The target is a DUF4336 domain-containing protein from Alphaproteobacteria.

Target sequence: MRKSRLRLDHDLAGAAPEPWAGEIEQRVVPGAGGFREVAFFHQPSRSLLLTDLVQNLEPGKLPPLVRPLARLAGVTAPEGGTPAYLRALLRLRRRDAAEAARQMLAWQPERVIFAHGAWFELDGTAALRRALSWLLR

Starting minibinder sequence: GELITWFVRRDDDGRVVEAVALVLDEDRKTATAYEYVLDPETGKFVERRYDLTSDQFMDLAVELLQGADEGWFFVRSEVRN

Predicted structure:
């Protein structure tokens, strides 16, 4: 039986927590066409949270017909990357997007977590630099 | 301002049955989750608010990002002033 995986009323209910002052850093990554991604850096765990900006799809876990499409989009493991359509949107705001990427690198994350594919669980700063090299040069 | 990240959960039929907004208030340095659960009897979403520590915000965000098998996906981010 499949169940809801979020237990918000049981796991998070309780007394109001103190403000997170200094424990979360955030940066908006802007692009054209209304694209915005909010990157979050969780200081205590040194984890960078992204959504769509970086993807790292393992080719062996992809259906055979999808595999070449993922490679063409530029999002395959082990390097990962930004999907080609999103790279185009970010290039239209390149200066601001690159500044956001430099900020994310400046946080020096150990881990980089995102919605699609295998996270960068070790050496996150170096992996992030590789995945966003198209933006940084 | 407020930084908002939206996620939705779809059932096996593709209908949105739940949504979560993760909200960071930059000025107050607070984190909040707003949960919206579809009430099948009324057809309306019921809102719940949860005030979060930084660790709870992190854990919930990771759970939502990993939730594709349960039907969760990222929708968009917003900035409100």

All structures, and all verdicts on whether a replacement strengthens, weakens or maintains binding, are computed rather than measured.

The first step, L52N, alters a binder loop leucine that rests against target L12. Grafting it onto the starting design, which is the reference until bettered, is predicted to loosen its grip greatly. No reliable binding mode emerges, possibly because a polar amide is a poor partner for leucine.

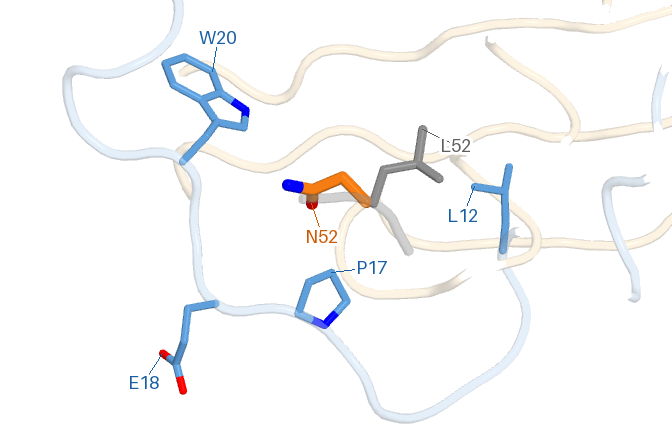
L52N overlaid on the reference pose near target L12, P17, E18 and W20, with the old side chain gray, the new one orange and target residues blue. Dashes in these pictures mark polar contacts in a single prediction; the text goes by what most predictions agree on, which may be fewer bonds.

L52I replaces the same neighbor of target L12 with its isomer. One would expect this variant to bind far more weakly than the reference. It too cannot be placed with confidence, suggesting that hydrophobicity is insufficient and that branching near the backbone suits this loop poorly.

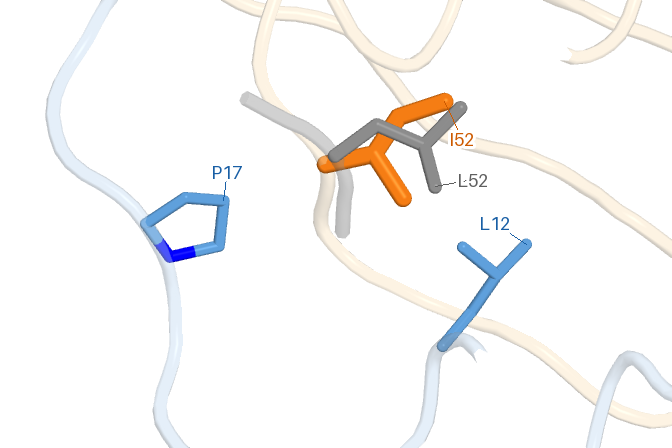
L52I overlaid on the reference pose near target L12 and P17.

L60T+L64I alters the binder helix, where L60 touches target L8 and L64 has no stable partner. Predicted affinity falls steeply relative to the reference. The bound arrangement is uncertain; reduced nonpolar cover for target L8 may contribute, but neither replacement is isolated.

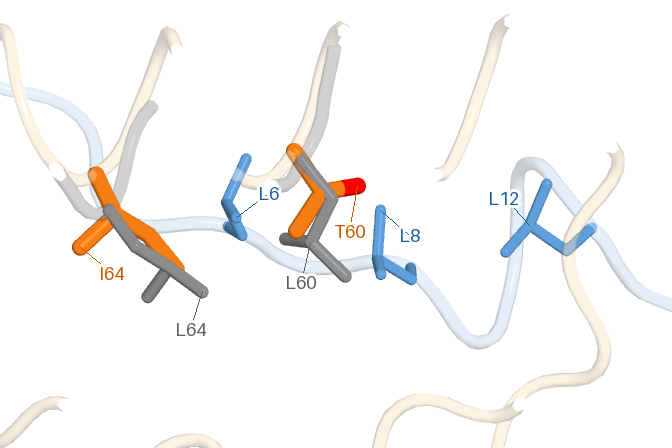
L60T+L64I with target L6, L8 and L12.

L65S replaces a helix leucine lying against target T51 and A115. Swapped into the reference, it severely impairs modelled binding. No dependable complex results, perhaps because serine is too small and polar to fill the site.

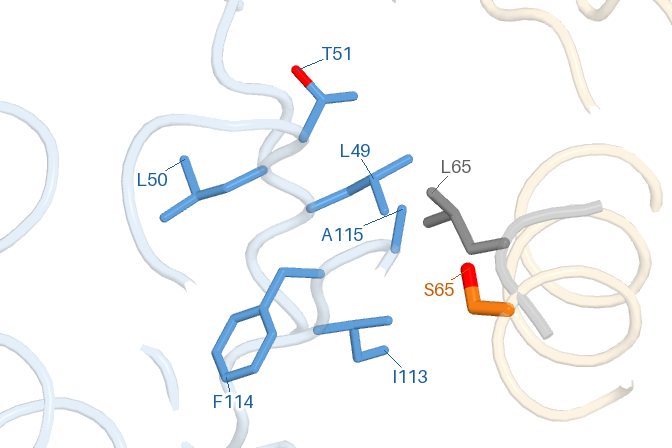
L65S with target L49, T51, F114 and A115.

L64Q+L65M changes that same contact with target T51 and A115, along with the unengaged binder L64. The variant is predicted to bind much less avidly than the reference. Its placement is unresolved. Flexible methionine may not reproduce leucine's shape, although the glutamine could also be responsible.

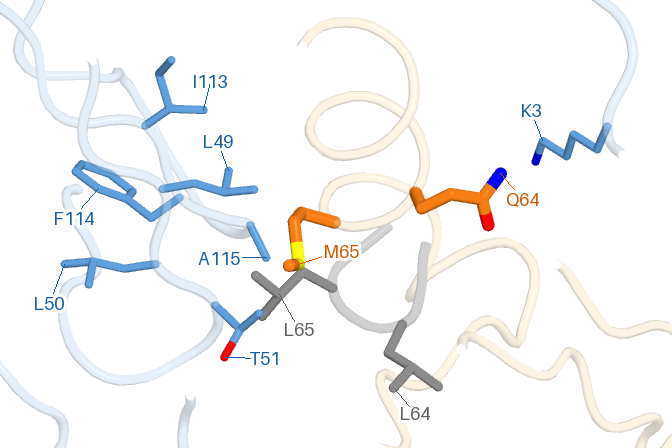
L64Q+L65M with target K3, L49, T51 and A115.

In D51E+S77V, binder D51 starts against target P17, while binder S77 touches target E37 and V38 and hydrogen-bonds to the V38 backbone. Grafting the pair onto the reference loosens its predicted grip. E51 still meets target P17, but V77 keeps only a packing contact with target V38. The lost hydrogen bond is a plausible, unproven cause.

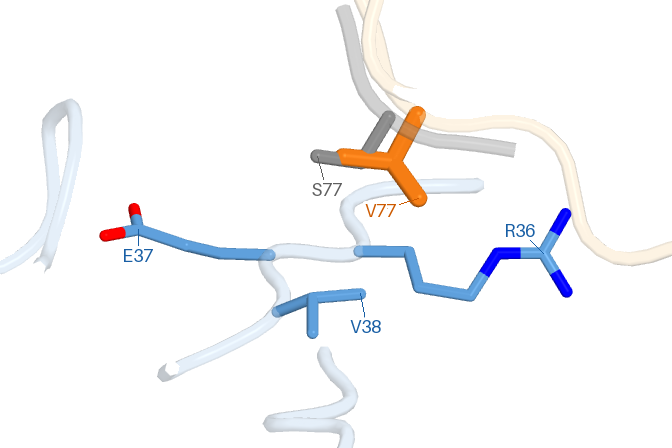
S77V with target R36, E37 and V38.

L3Y replaces a leucine on the binder's first strand that contacts target Q26 and V38. This variant is expected to bind more tightly, and it becomes the reference. Y3 keeps both partners and adds target V28 and F40, although binder L65 loses target T51. The ring probably covers more of this largely nonpolar sheet surface.

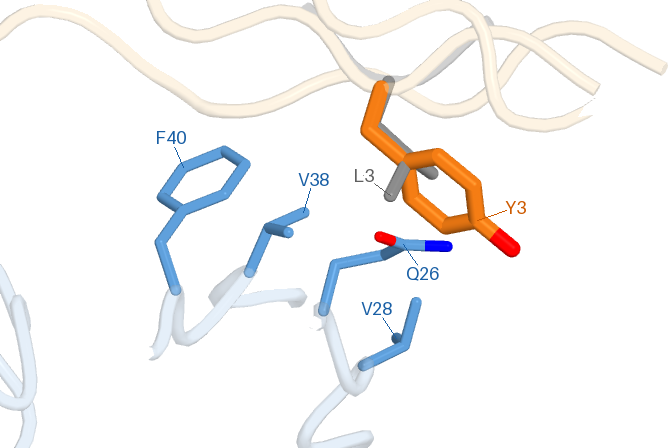
L3Y with target Q26, V28, V38 and F40.

L24Q changes a second-strand residue nestled among target W20, I24 and F40. Computed affinity falls relative to the reference. Q24 hydrogen-bonds to target Q26 and retains F40, but the polar bond apparently does not repay the lost packing against target W20 and I24.

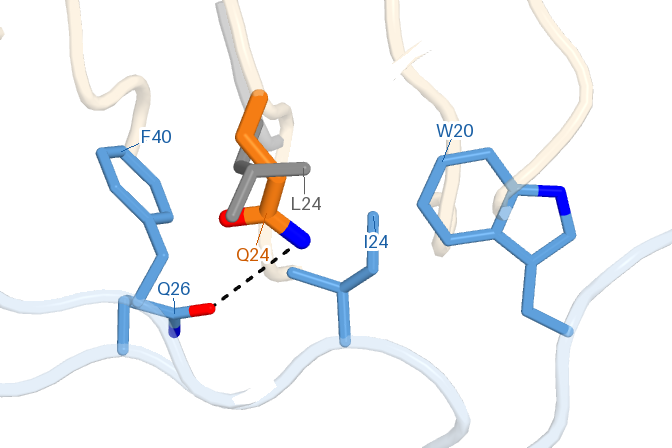
L24Q with target W20, I24, Q26 and F40.

R48Q+Y50N alters the fourth strand, where R48 has no lasting contact and Y50 lies against target L8, D9 and L12. Swapped into the reference, the pair leaves predicted binding about the same and is not kept. Q48 grazes target R2, N50 grazes target L12, and binder E18 and L65 gain contacts with target S4 and F114, respectively. Either the tyrosine contributes little or these gains offset its loss.

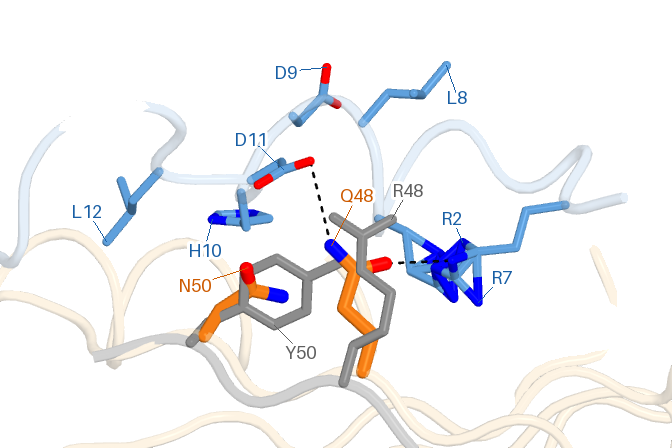
R48Q+Y50N with target R2, L8, D9 and L12.

D55E lengthens a helix aspartate that hydrogen-bonds to target H42. The variant is predicted to bind more avidly than the reference and takes its place. E55 only brushes target H42, while binder S54 trades a backbone hydrogen bond to that histidine for a side-chain one. Binder L60 gains target L6, and binder L65 regains target T51, so the benefit may come from a resettling of the helix.

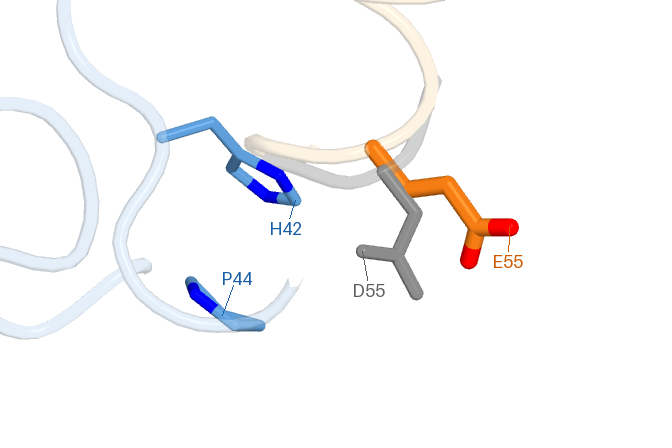
D55E with target H42 and P44.

R9L+L65F replaces a first-strand arginine that skims target S4 and the leucine now seated against target L49, T51, F114 and A115. Grafting both onto the reference is predicted to loosen its grip greatly. L9 has no stable partner, and F65 reaches target I113 and W119 but leaves T51. Elsewhere, contacts with target Q26 and V28 are lost. The bulky ring may displace the binder, though an effect of R9L cannot be excluded.

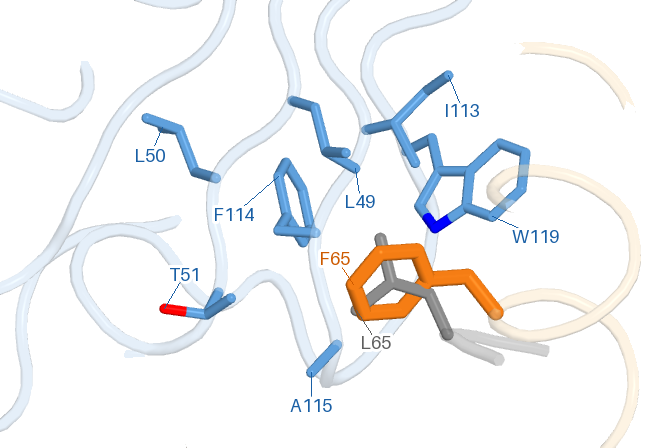
L65F with target L49, T51, I113, F114, A115 and W119.

L65A shortens the same leucine facing target L49, T51, F114 and A115. One would expect far weaker binding than with the reference. A65 makes only glancing contact with target L49, L50 and A115, and binder M58 loses target L49. A methyl group probably leaves this site underfilled.

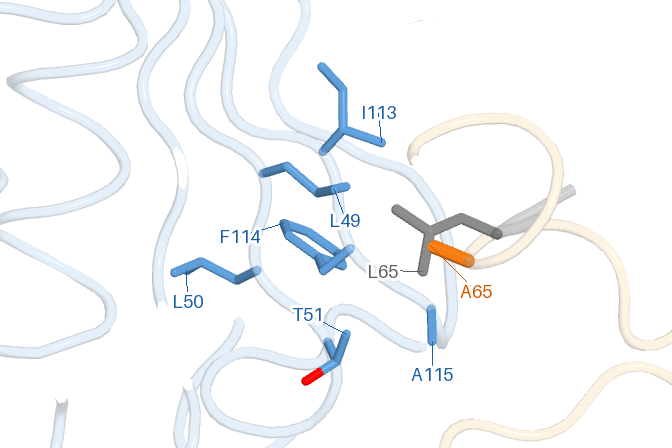
L65A with target L49, L50, T51, F114 and A115.

A31L+E35H alters the third strand, where A31 scarcely reaches target W20 and E35 lies against target L8. Predicted affinity rises, and the variant becomes the reference. L31 packs against target W20 and I24, while H35 retains target L8. Added hydrophobic burial and removal of a charge beside a leucine could both help; their shares cannot be separated.

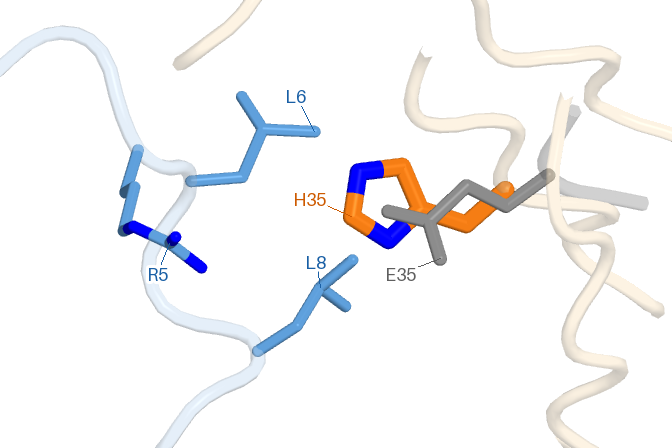
E35H with target R5, L6 and L8.

In L60I+E70H, binder L60 starts against target L6 and L8, and binder E70 against target S4. Swapped into the reference, the pair does not appreciably alter computed binding and is set aside. I60 keeps only target L8, and H70 has no steady partner, suggesting that the lost contacts are dispensable.

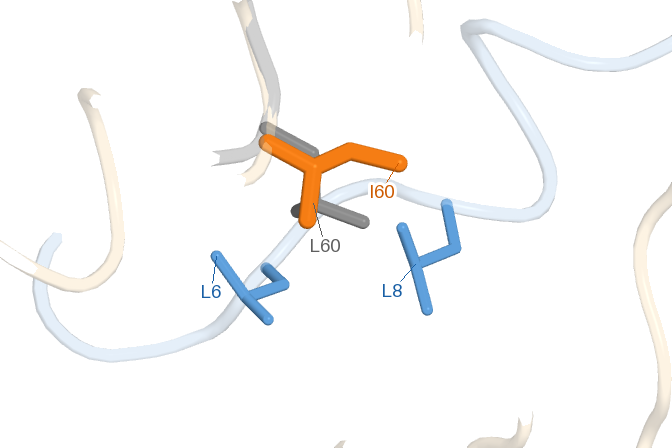
L60I with target L6 and L8.

M58L+S77V replaces a helix methionine touching target I24, H42 and L49, and the serine bonded to the target V38 backbone. The variant is expected to bind less avidly than the reference. L58 exchanges target I24 for S47, and V77 again lacks the hydrogen bond. Both setbacks involving S77V point toward the serine's importance, although neither isolates it.

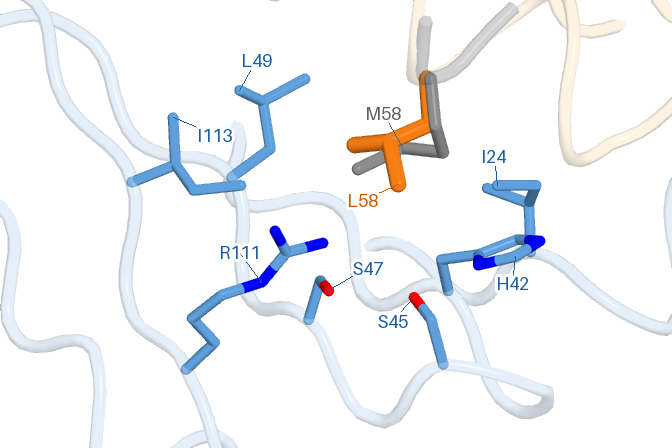
M58L with target I24, H42, S47 and L49.

S54T adds a methyl group to a helix serine that hydrogen-bonds to target E23 and H42 and touches target I24. Grafting it onto the reference leaves the predicted grip essentially unchanged, and it is not kept. T54 preserves both bonds and also meets target W20, so the shared hydroxyl is probably what matters.

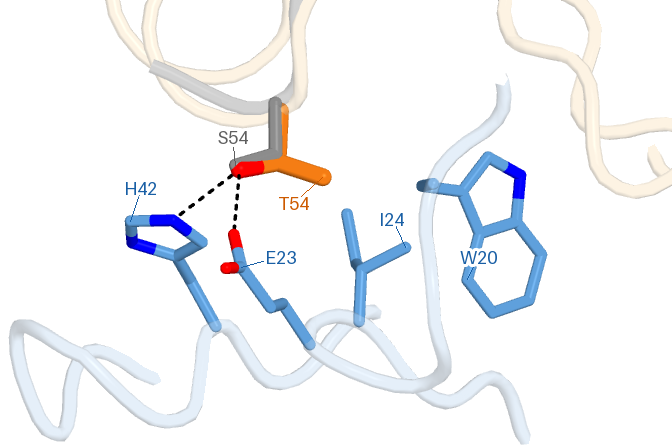
S54T with target W20, E23, I24 and H42.

Y3N removes the ring spanning target Q26, V28, V38 and F40. Modelled affinity falls sharply relative to the reference. N3 hydrogen-bonds to target Q26 and touches V38 but loses V28 and F40, supporting the inference that this position needs broad nonpolar coverage.

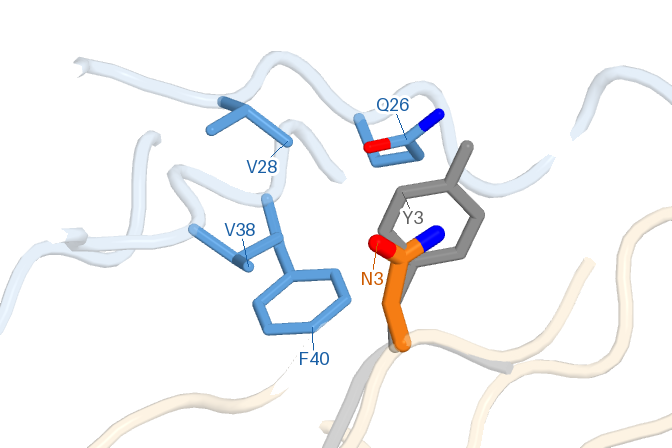
Y3N with target Q26, V28, V38 and F40.

L52F enlarges the loop residue beside target L12. One would expect about as tight binding as with the reference, which is retained. F52 only grazes target L8, so direct packing against target L12 seems inessential here. The contrast with L52N and L52I may reflect a preference for nonpolar side chains without β-branching, or greater tolerance in the improved reference.

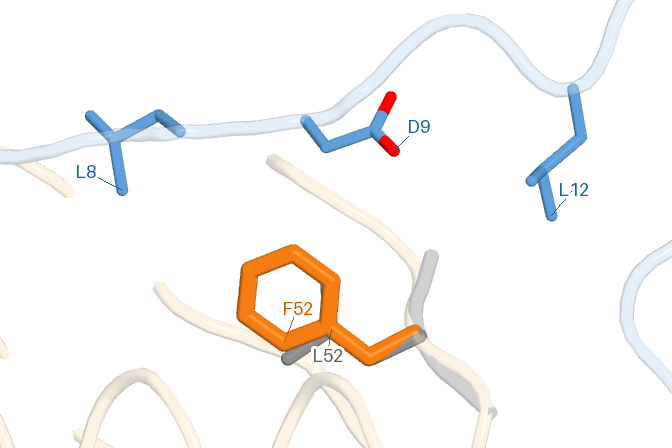
L52F with target L8, D9 and L12.

Y3F removes the hydroxyl from the ring contacting target Q26, V28, V38 and F40. Predicted affinity stays about level, and the reference stands. F3 keeps the same partners, implying that the ring supplies the benefit.

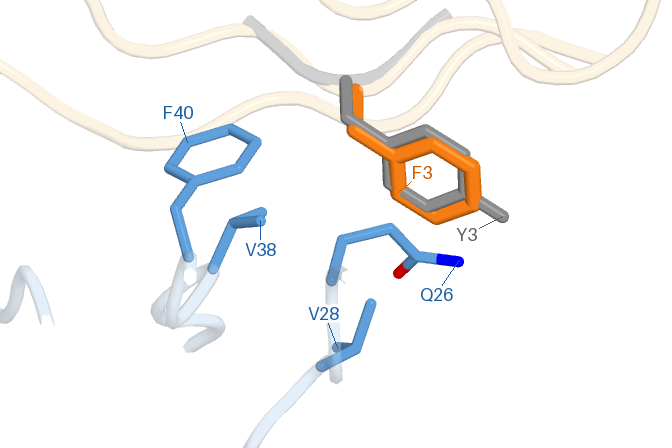
Y3F with target Q26, V28, V38 and F40.

The best design overall carries L3Y+A31L+E35H+D55E. Its interface is confidently modelled, and it is predicted to bind far better than the starting design.

Final sequence: GEYITWFVRRDDDGRVVEAVALVLDEDRKTLTAYHYVLDPETGKFVERRYDLTSEQFMDLAVELLQGADEGWFFVRSEVRN

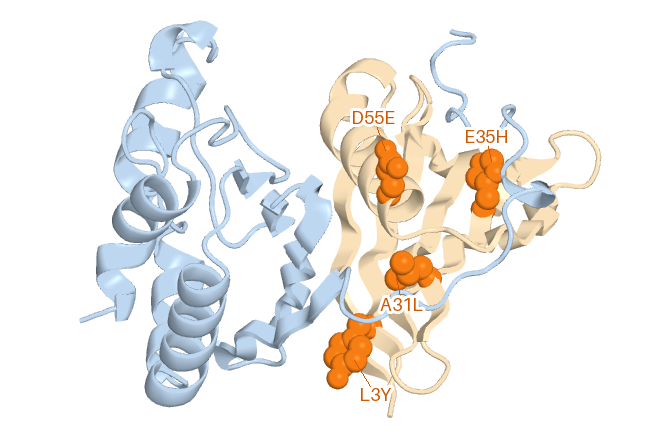
The final complex, with the target pale blue, the binder pale orange and side chains differing from the start as orange spheres.

The predictions favor a binder that covers this target's nonpolar patches with side chains of suitable size. Binder position 3 does best with an aromatic ring over target V28, V38 and F40. Leucine at 24 suits target W20, I24 and F40, and leucine at 31, tested only alongside histidine at 35, adds cover there. Position 65 favors leucine against target L49 and I113 to A115: serine and alanine fare far worse, as do paired replacements containing methionine or phenylalanine. Position 52 accepts leucine or, in the improved design, phenylalanine.

Among polar binder residues, the predictions favor glutamate over aspartate at 55, a hydroxyl at 54 facing target E23 and H42, and probably serine at 77 for the target V38 backbone. Binder positions 48, 50 and 70 appear more forgiving. The changes to avoid are asparagine or isoleucine at 52, shrinking the side chain at 65, and trading nonpolar packing at 3 or 24 for a hydrogen bond to target Q26.